Refining a minibinder against a HIRAN domain-containing protein

The target was a HIRAN domain-containing protein, represented by a sequence that may cover only one of its domains. The binding site lay across strands and loops, with helical residues at its edges, and the binder was an 86-residue miniprotein. Every structure and outcome described here came from computation, and no binding was measured.

Target sequence: MSQMRTYIVGSVHHKGAREAIADLRTDEVLTLRREPHNQYDRNAVAVYDACGQMLGYIPRQDAPAVAKVLDLKLPAVAKCRAKGTTSVEINWETKQYEQQP

Starting binder sequence: PRSEAERRWLRRLRRQIRYYMNLRRQYRAFRARQRGRRHRSRSSRGHAIVPFNPAQVAAQIAAFLENIRQNPRAARLFLRYLRRRQ

Predicted structure:
Amino acid sequence: MSQMRTYIVGSVHHKGAREAIADLRTDEVLTLRREPHNQYDRNAVAVYDACGQMLGYIPRQDAPAVAKVLDLKLPAVAKCRAKGTTSVEINWETKQYEQQP
Amino acid sequence: PRSEAERRWLRRLRRQIRYYMNLRRQYRAFRARQRGRRHRSRSSRGHAIVPFNPAQVAAQIAAFLENIRQNPRAARLFLRYLRRRQ
Repeated sequence: MSQMRTYIVGSVHHKGAREAIADLRTDEVLTLRREPHNQYDRNAVAVYDACGQMLGYIPRQDAPAVAKVLDLKLPAVAKCRAKGTTSVEINWETKQYEQQP
Repeated sequence: PRSEAERRWLRRLRRQIRYYMNLRRQYRAFRARQRGRRHRSRSSRGHAIVPFNPAQVAAQIAAFLENIRQNPRAARLFLRYLRRRQ
């Protein structure tokens, strides 16, 4: 099991995002959505809450790693790390299909 | 007596339950379609991609249910949701 700590950026550009972040609970599951055709970043990863609200993006410095996990179709879970914050913890399994005998 | 913060938490939790149980239903339907296709269909343009990333979806549902299991108040609300669907 691998883990990364990151955060959400760009919330000011999405209507309702700041209010929704304030409502997040510790360990609340978030959805990561790849945007490979995003005009600003081909590694863009959008973050949504469980109510379907767009919260923002994974920051550019972390996006390549997260995008790779998602593009490899690895089972990944994003969670709010501390209630009311943009702090995010992402956990994923490293599949061993590349290590087949 | 319940505080405003607690009432807000319960409302949000109900929405989350509805969201993840609907997502679980969609995921199961996706899996069933894959099993039911004995003969390959060439007309299927849909990658059956309603679940954007099946592995992520499955992991998210499991993590949500584990969160419910670990919180007695959440578990009681979840059981009420299941009963109302009967």

On the target, the site included a stretch from Asp23 to Arg33, the loop residues Ala50 and Cys51, and a stretch from Leu70 to Lys79. The binder's first helix lay against target Asp23, Arg25, Glu28, Val29, Ala50 and Cys51, while its second helix met Asp27, Val29 through Leu32, Pro75 and Val77. Each round made one or more changes to the working design, the best binder found up to that point, and was judged against it.

The first round introduced Gln56Tyr/Gln60Arg/Phe64Gln into the second helix, and the calculation strongly disfavored it. Binder Gln56 had hydrogen bonded to the backbone of target Leu32. Gln60 had rested on target Val29 while bonding to Thr31 and the Leu30 backbone, and Phe64 had only grazed Val29. The variant could not be placed on the target with confidence, so its contacts were unknown. Larger side chains may have been unable to reproduce the glutamines' bonds, but no single change could be blamed.

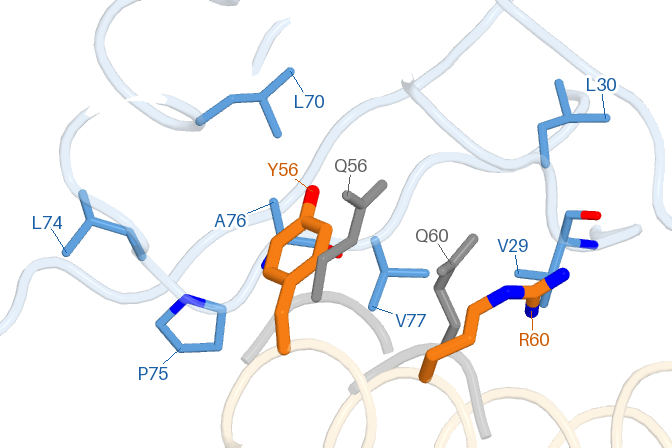
Gln60Arg and Gln56Tyr, laid onto the earlier pose near target Val29, Leu30 and Pro75, with old side chains in gray, new ones in orange and target residues in blue. In every panel, a dashed line is a polar contact in that particular model; some don't hold up in repeat predictions, and the text doesn't count them.

Round two, Tyr19Phe/Phe52Ile, scored above the starting binder and became the working design. In the first helix, Phe19 lay against target Ala50 just as the tyrosine had. In the loop before the second helix, Ile52 brushed target Lys73, whereas the phenylalanine had made no lasting contact. A ring without a hydroxyl plausibly suited the methyl group of Ala50, although the contacts changed little and either change could have supplied the gain.

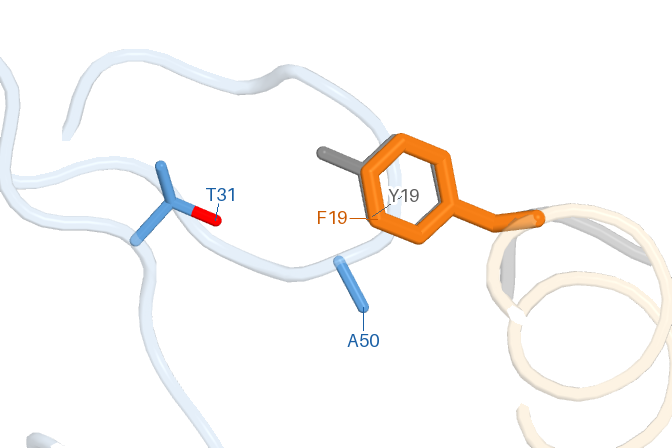
Tyr19Phe beside target Thr31 and Ala50.

In round three, Tyr20Asp/Arg31Leu scored far below the working design. Binder Tyr20 had covered target Val29 and Ala50, and the short, charged aspartate held neither. Binder position 31 was away from the interface with either side chain. The pose shifted, bringing Phe19 against target Cys51 and Gly52 but costing the second helix its contacts with Pro75, Val77 and Asp27. Removing a ring from a nonpolar patch was a likely cause, though the change at position 31 may have contributed.

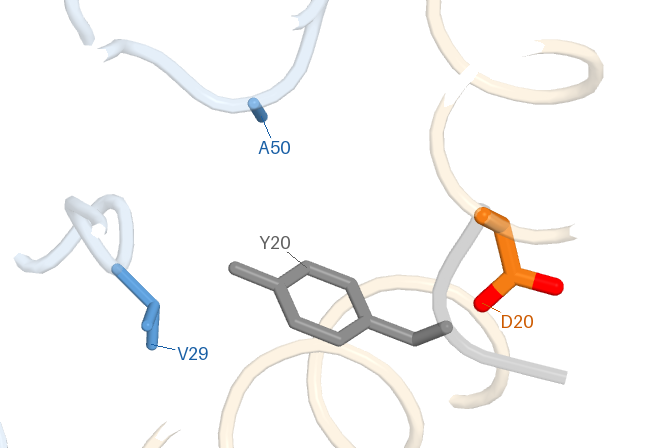
Tyr20Asp beside target Val29 and Ala50.

Phe19Tyr/Ala55Lys, in round four, underperformed in silico. The restored tyrosine still leaned on target Ala50. Near the start of the second helix, binder Ala55 had sat against target Pro75, but the lysine only skimmed Pro75 and Lys73. A long, positive side chain may have been a poor match for a surface that already carried a lysine, though the returning hydroxyl could also have mattered.

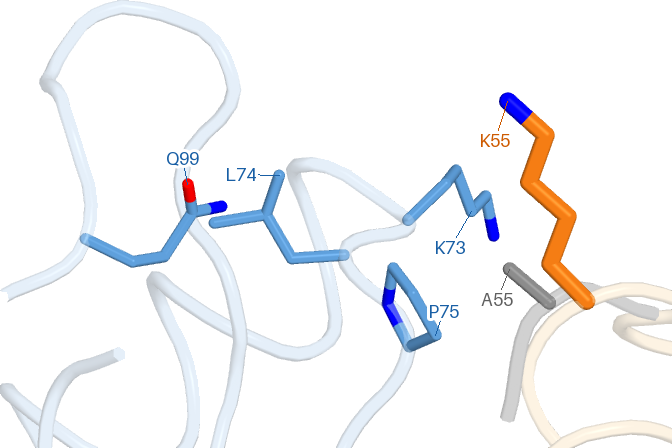
Ala55Lys near target Lys73, Leu74 and Pro75.

Round five made the single change Asn67Gln, which was computed to be highly unfavorable. Binder Asn67, in the second helix, had hydrogen bonded to the backbone of target Asp27. Glutamine kept that bond and also pressed against the same residue, so the contacts did not explain the result. The extra methylene may have made the bond harder to form without strain.

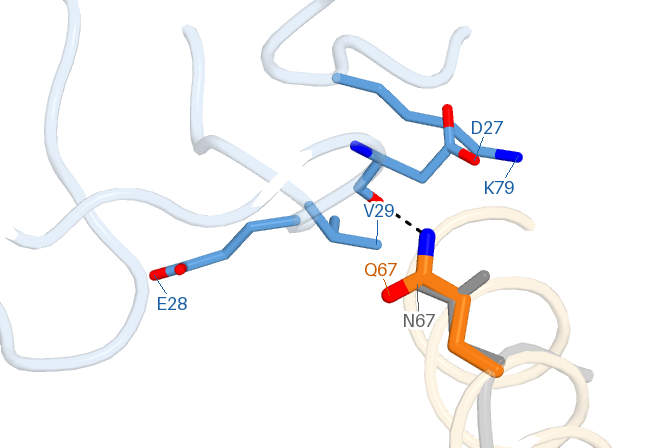
Asn67Gln near target Asp27, Glu28, Val29 and Lys79.

Arg31His followed in round six and fell far below the working design in the calculation. Neither side chain at this first-helix position held a contact with the target, so the interface offered no explanation. Arginine favors helices more than histidine does, and an effect on the binder's own structure was possible. The result also cautioned against assigning the loss in round three wholly to Tyr20Asp.

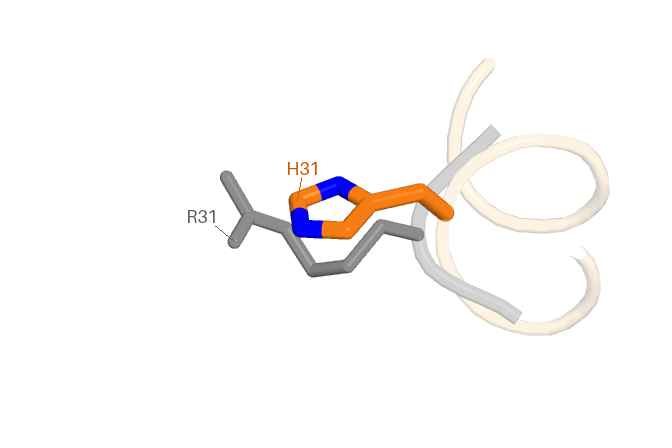
Arg31His, with the old binder laid onto the new pose and no target residue near enough to be drawn.

The change in round seven was Ala55Pro, and the calculation favored it. Where alanine had touched target Pro75, proline fitted against both Pro75 and Lys73. The preceding binder loop also engaged, with the Ile52 backbone hydrogen bonding to target Lys73 and Asn53 bonding to the Leu70 backbone, while Gln60 settled against Thr31. Proline is often well tolerated in the first turn of a helix, and its compact, rigid ring probably steadied the junction of loop and helix. Pro55 was carried forward.

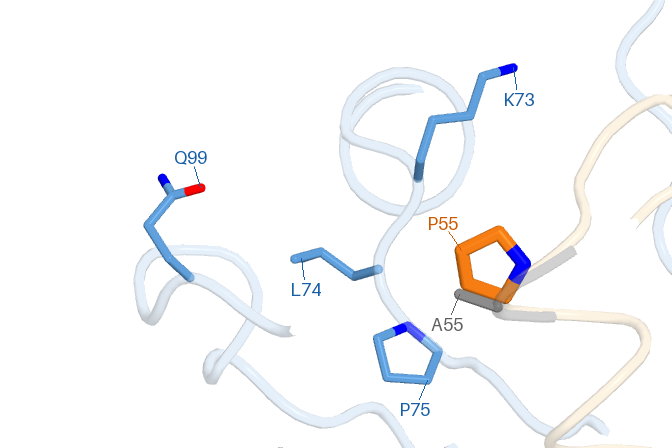
Ala55Pro near target Lys73, Leu74 and Pro75.

Round eight combined Phe19Leu/Ile52Leu/Pro55Phe and underperformed badly in silico. Binder Leu19 met target Cys51 instead of Ala50, Leu52 gave up the backbone bond to Lys73 and lay against Arg33, and Phe55 kept Lys73 but lost Pro75. In the shifted pose, binder Gln60 found new hydrogen-bond partners, but Trp9 left target Arg25, and the bonds from Gln16 to Glu28 and from Tyr20 to the Val29 backbone disappeared. All three replacements were hydrophobic, suggesting that shape mattered as well as nonpolar character.

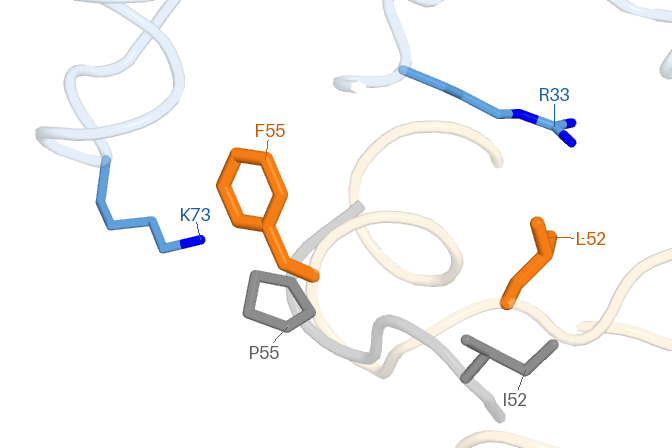
Pro55Phe and Ile52Leu near target Arg33 and Lys73, with the old binder laid onto the new pose.

A large computed penalty accompanied Arg8Gln/Phe19Met/Gln56Phe in round nine. Binder position 8 lost its faint contact with target Asp23, and Met19 moved from Ala50 to Cys51. Phe56 spread across target Thr31, Leu32, Arg33 and Tyr48, but its ring could not supply the glutamine's hydrogen bond to the Leu32 backbone. The pose shifted, and binder Tyr20 came away from Val29 and Ala50. Broader packing at one position apparently did not make up for these losses.

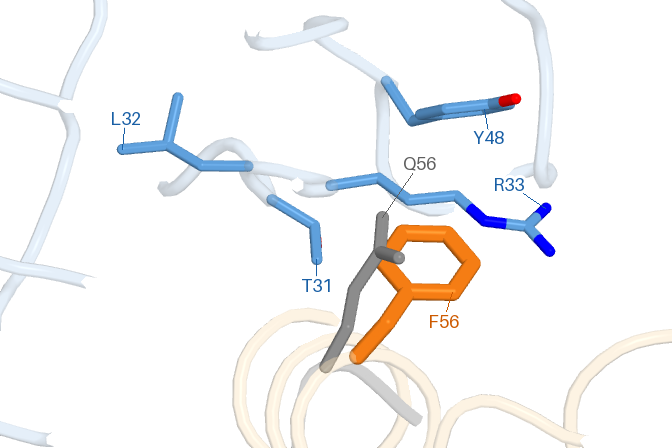
Gln56Phe near target Thr31, Leu32, Arg33 and Tyr48, with the old binder laid onto the new pose.

Round ten brought Trp9Glu/Arg12His/Leu77Val, which outperformed the working design in silico and replaced it. Binder Trp9 had simply lain against target Arg25, whereas glutamate kept that contact and added a salt bridge. Binder Arg12 had touched Asp23 and formed salt bridges with Glu28 and Asp49. Histidine instead nestled against Asp23 and Glu28, hydrogen bonding to the backbone of the former and to the latter. Binder position 77, in the third helix, remained off the target. Gln16 lost its bond to Glu28, and Gln60 its packing on Thr31. Better charge matching around target Arg25 was a reasonable explanation for the gain, but none of the changes was tested alone.

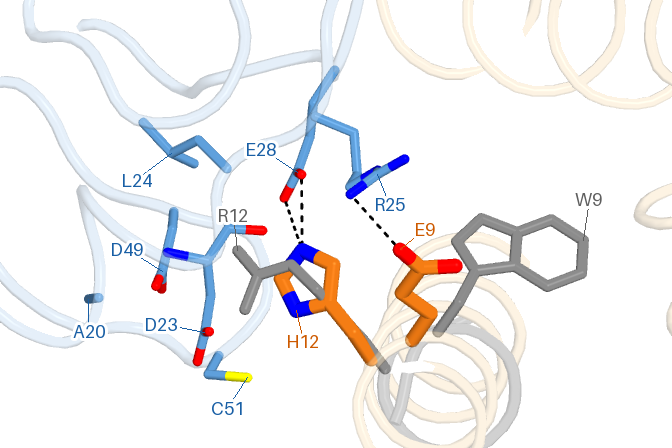
Arg12His and Trp9Glu near target Asp23, Arg25, Glu28 and Asp49.

Asn53Pro, the only change in round eleven, was heavily disfavored by the calculation. Binder Asn53 had hydrogen bonded from the loop to the backbone of target Leu70, and with proline there no reliable pose emerged. Proline has no hydrogen-bond donor and restricts the backbone, and either property could have upset the loop. A residue that had helped two positions away did not suit this one.

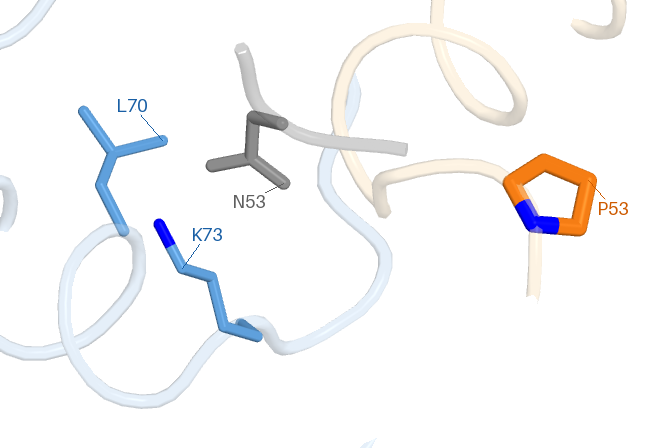
Asn53Pro, laid onto the earlier pose near target Leu70 and Lys73.

In round twelve, His12Arg/Ile49Phe/Asn67Gln scored far below the working design. Binder Arg12 kept the bond to the Asp23 backbone and formed a salt bridge with target Glu28, but it also placed its positive charge close to target Arg25. Binder Gln16 exchanged packing on Glu28 for a hydrogen bond. Position 49, in the binder loop, stayed clear of the target, and Gln67 still bonded to Asp27. Repulsion may have contributed, although Asn67Gln had already been costly by itself.

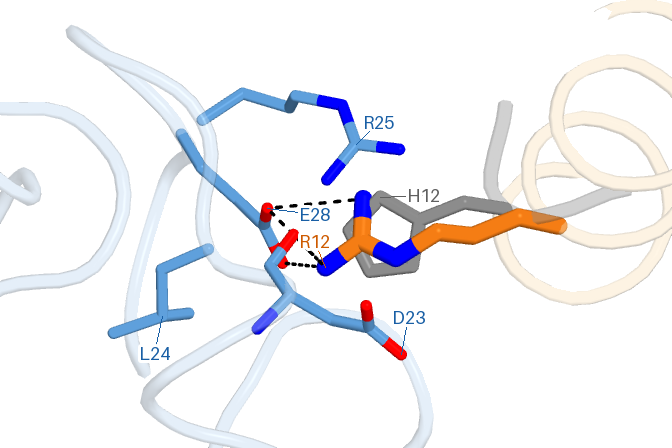
His12Arg near target Asp23, Leu24, Arg25 and Glu28.

Round thirteen, His12Arg/Ala48His/Asn67Gln, was computed to be unfavorable. Arg12 again paired with target Glu28 while crowding Arg25, and Gln67 again kept the bond to Asp27. In the binder loop, His48 reached target Arg33, which alanine had not done. The penalty was milder than in the previous round, but that could have reflected either the new histidine or the retention of Ile49.

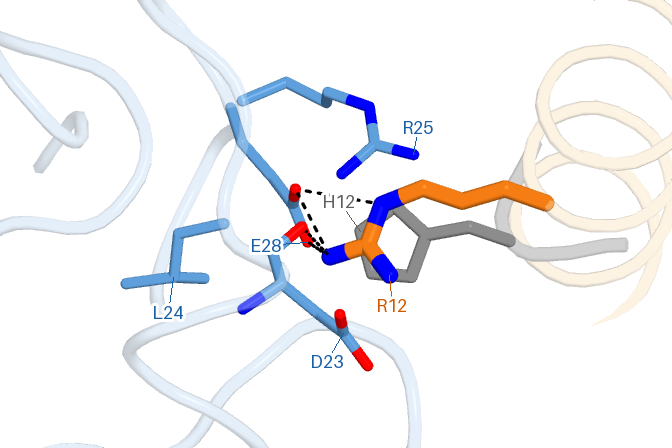
His12Arg beside target Asp23, Arg25 and Glu28.

The calculation disfavored Ile49Phe/Gln60Thr/Asn67Gln in round fourteen. This time binder Phe49 lay across target Thr31, Arg33 and Tyr48, and Gln67 remained bonded to Asp27. Thr60, however, lost the glutamine's bonds to Thr31 and the Leu30 backbone and made only glancing contacts, probably because it was too short. Binder Phe19 and Gln56 picked up packing, while Glu9 lost its packing on target Arg25, His12 its bond to Asp23, and Pro55 its contact with Pro75.

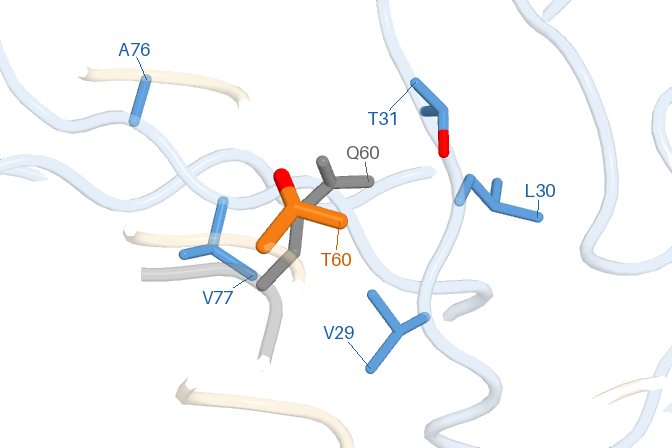
Gln60Thr near target Val29, Leu30, Thr31 and Val77.

His12Arg/Ala48His/Asn53Pro made up round fifteen and underperformed by a wide margin in silico. The binder took a different pose. Arg12 kept the bond to the Asp23 backbone, touched target Leu24 and formed a salt bridge with Glu28, but neither His48 nor Pro53 held the target. The bond to the Leu70 backbone was gone, and together with round eleven this made Asn53Pro the likeliest source of the loss.

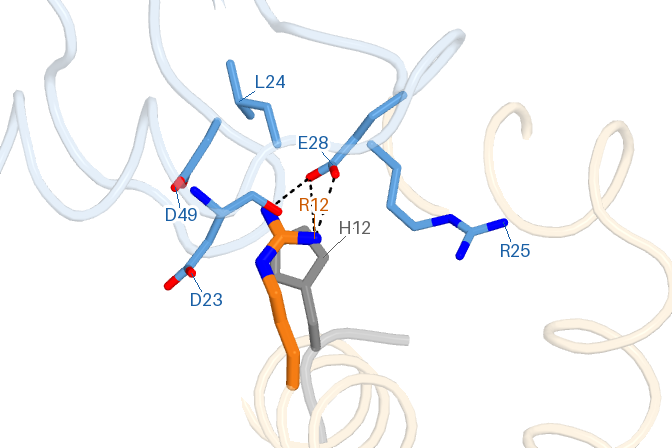
His12Arg near target Asp23, Leu24, Glu28 and Asp49.

Round sixteen tested Phe19Val/Tyr20Lys/Gln56Trp, which was computed to be strongly unfavorable. The changes removed the binder's two rings from target Ala50 and Val29, along with the side chains that had bonded to the Val29 and Leu32 backbones. No trustworthy pose was obtained, so the effects could not be separated. As in earlier rounds, a variant with an aromatic residue at binder position 56 had fared poorly.

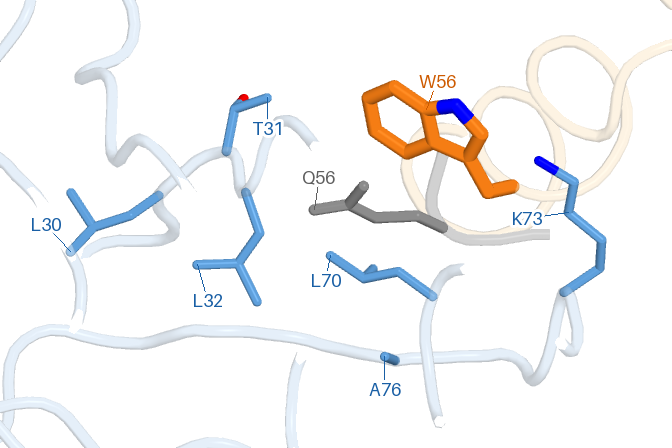
Gln56Trp, laid onto the earlier pose near target Thr31, Leu32, Leu70 and Lys73.

In round seventeen, Glu9Tyr/Tyr20Phe/Gln60Thr scored below the working design. Binder Tyr9 lay against target Arg25 without the salt bridge. Phe20 covered Val29 and Ala50 but, lacking a hydroxyl, no longer bonded to the Val29 backbone. Thr60 still touched Val29 but bonded to neither Leu30 nor Thr31. Each change kept some packing while removing polar interactions, suggesting that packing alone was not enough at one or more of these positions.

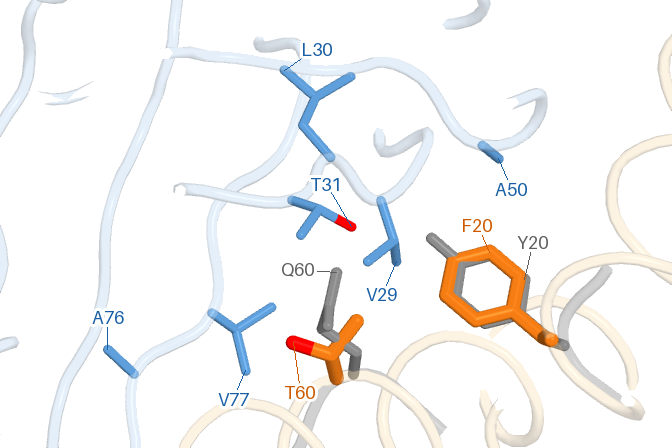
Gln60Thr and Tyr20Phe near target Val29, Leu30, Thr31 and Ala50.

Round eighteen made the single change Tyr20Gln, and the calculation disfavored it sharply. Glutamine bonded to the backbone of target Ala50 rather than Val29 and lost the ring's packing against both. Binder Gln16 and Phe19 gained contact with target Cys51, and Gln16 bonded to Glu28, but His12 lost its packing on Asp23 and Glu28 and its bond to the Asp23 backbone. This isolated change showed that tyrosine mattered, probably because it both covered the nonpolar patch and held the first helix in register.

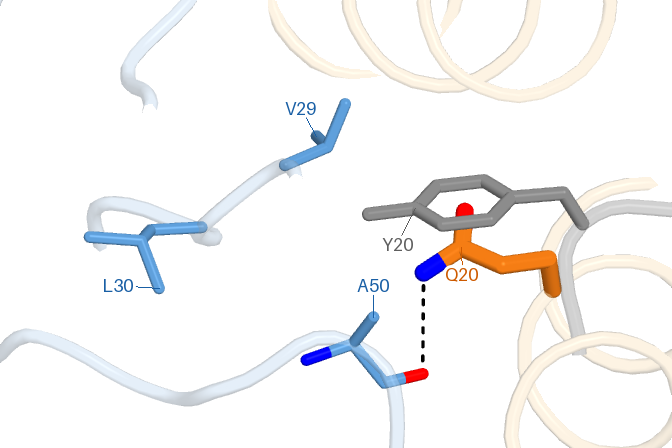
Tyr20Gln near target Val29, Leu30 and Ala50.

The best design overall was the one from round ten, carrying Trp9Glu/Arg12His/Tyr19Phe/Phe52Ile/Ala55Pro/Leu77Val. It scored far above the starting binder in the calculation, and its interface was predicted with confidence.

Final binder sequence: PRSEAERRELRHLRRQIRFYMNLRRQYRAFRARQRGRRHRSRSSRGHAIVPINPPQVAAQIAAFLENIRQNPRAARVFLRYLRRRQ

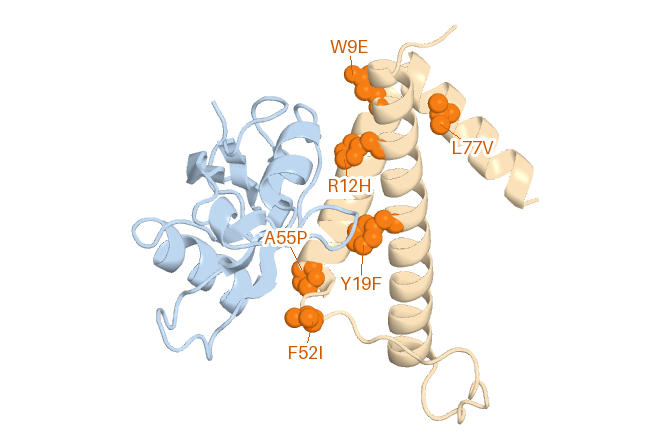
The whole final complex, with the target in pale blue, the binder in pale orange and the side chains that differ from the start as orange spheres.

Taken together, the predictions favored a binder that combined close packing with hydrogen bonds to the target's exposed backbone. In the first helix, they favored aromatic rings over target Val29 and Ala50, with Phe19 for packing and Tyr20 for both packing and a backbone bond. Near target Arg25, Asp23 and Glu28, they favored an acidic Glu9 and a hydrogen-bonding His12, though these were introduced only together. In the loop and second helix, they favored a compact, rigid Pro55 against target Lys73 and Pro75, along with amides of suitable length: Asn53 for the Leu70 backbone, Gln56 for Leu32, Gln60 for Leu30 and Thr31, and Asn67 for Asp27.

The clearest changes to avoid, each disfavored on its own, were glutamine at binder position 20 or 67, proline at 53 and histidine at 31, even though that last position lay off the interface. Combined changes also argued, less directly, against nonaromatic residues at 19, arginine at 12, large side chains at 55, aromatic ones at 56 and threonine at 60. Added contacts did not reliably raise predicted binding, and the calculation preferred designs that kept both helices seated and their backbone bonds to the target intact.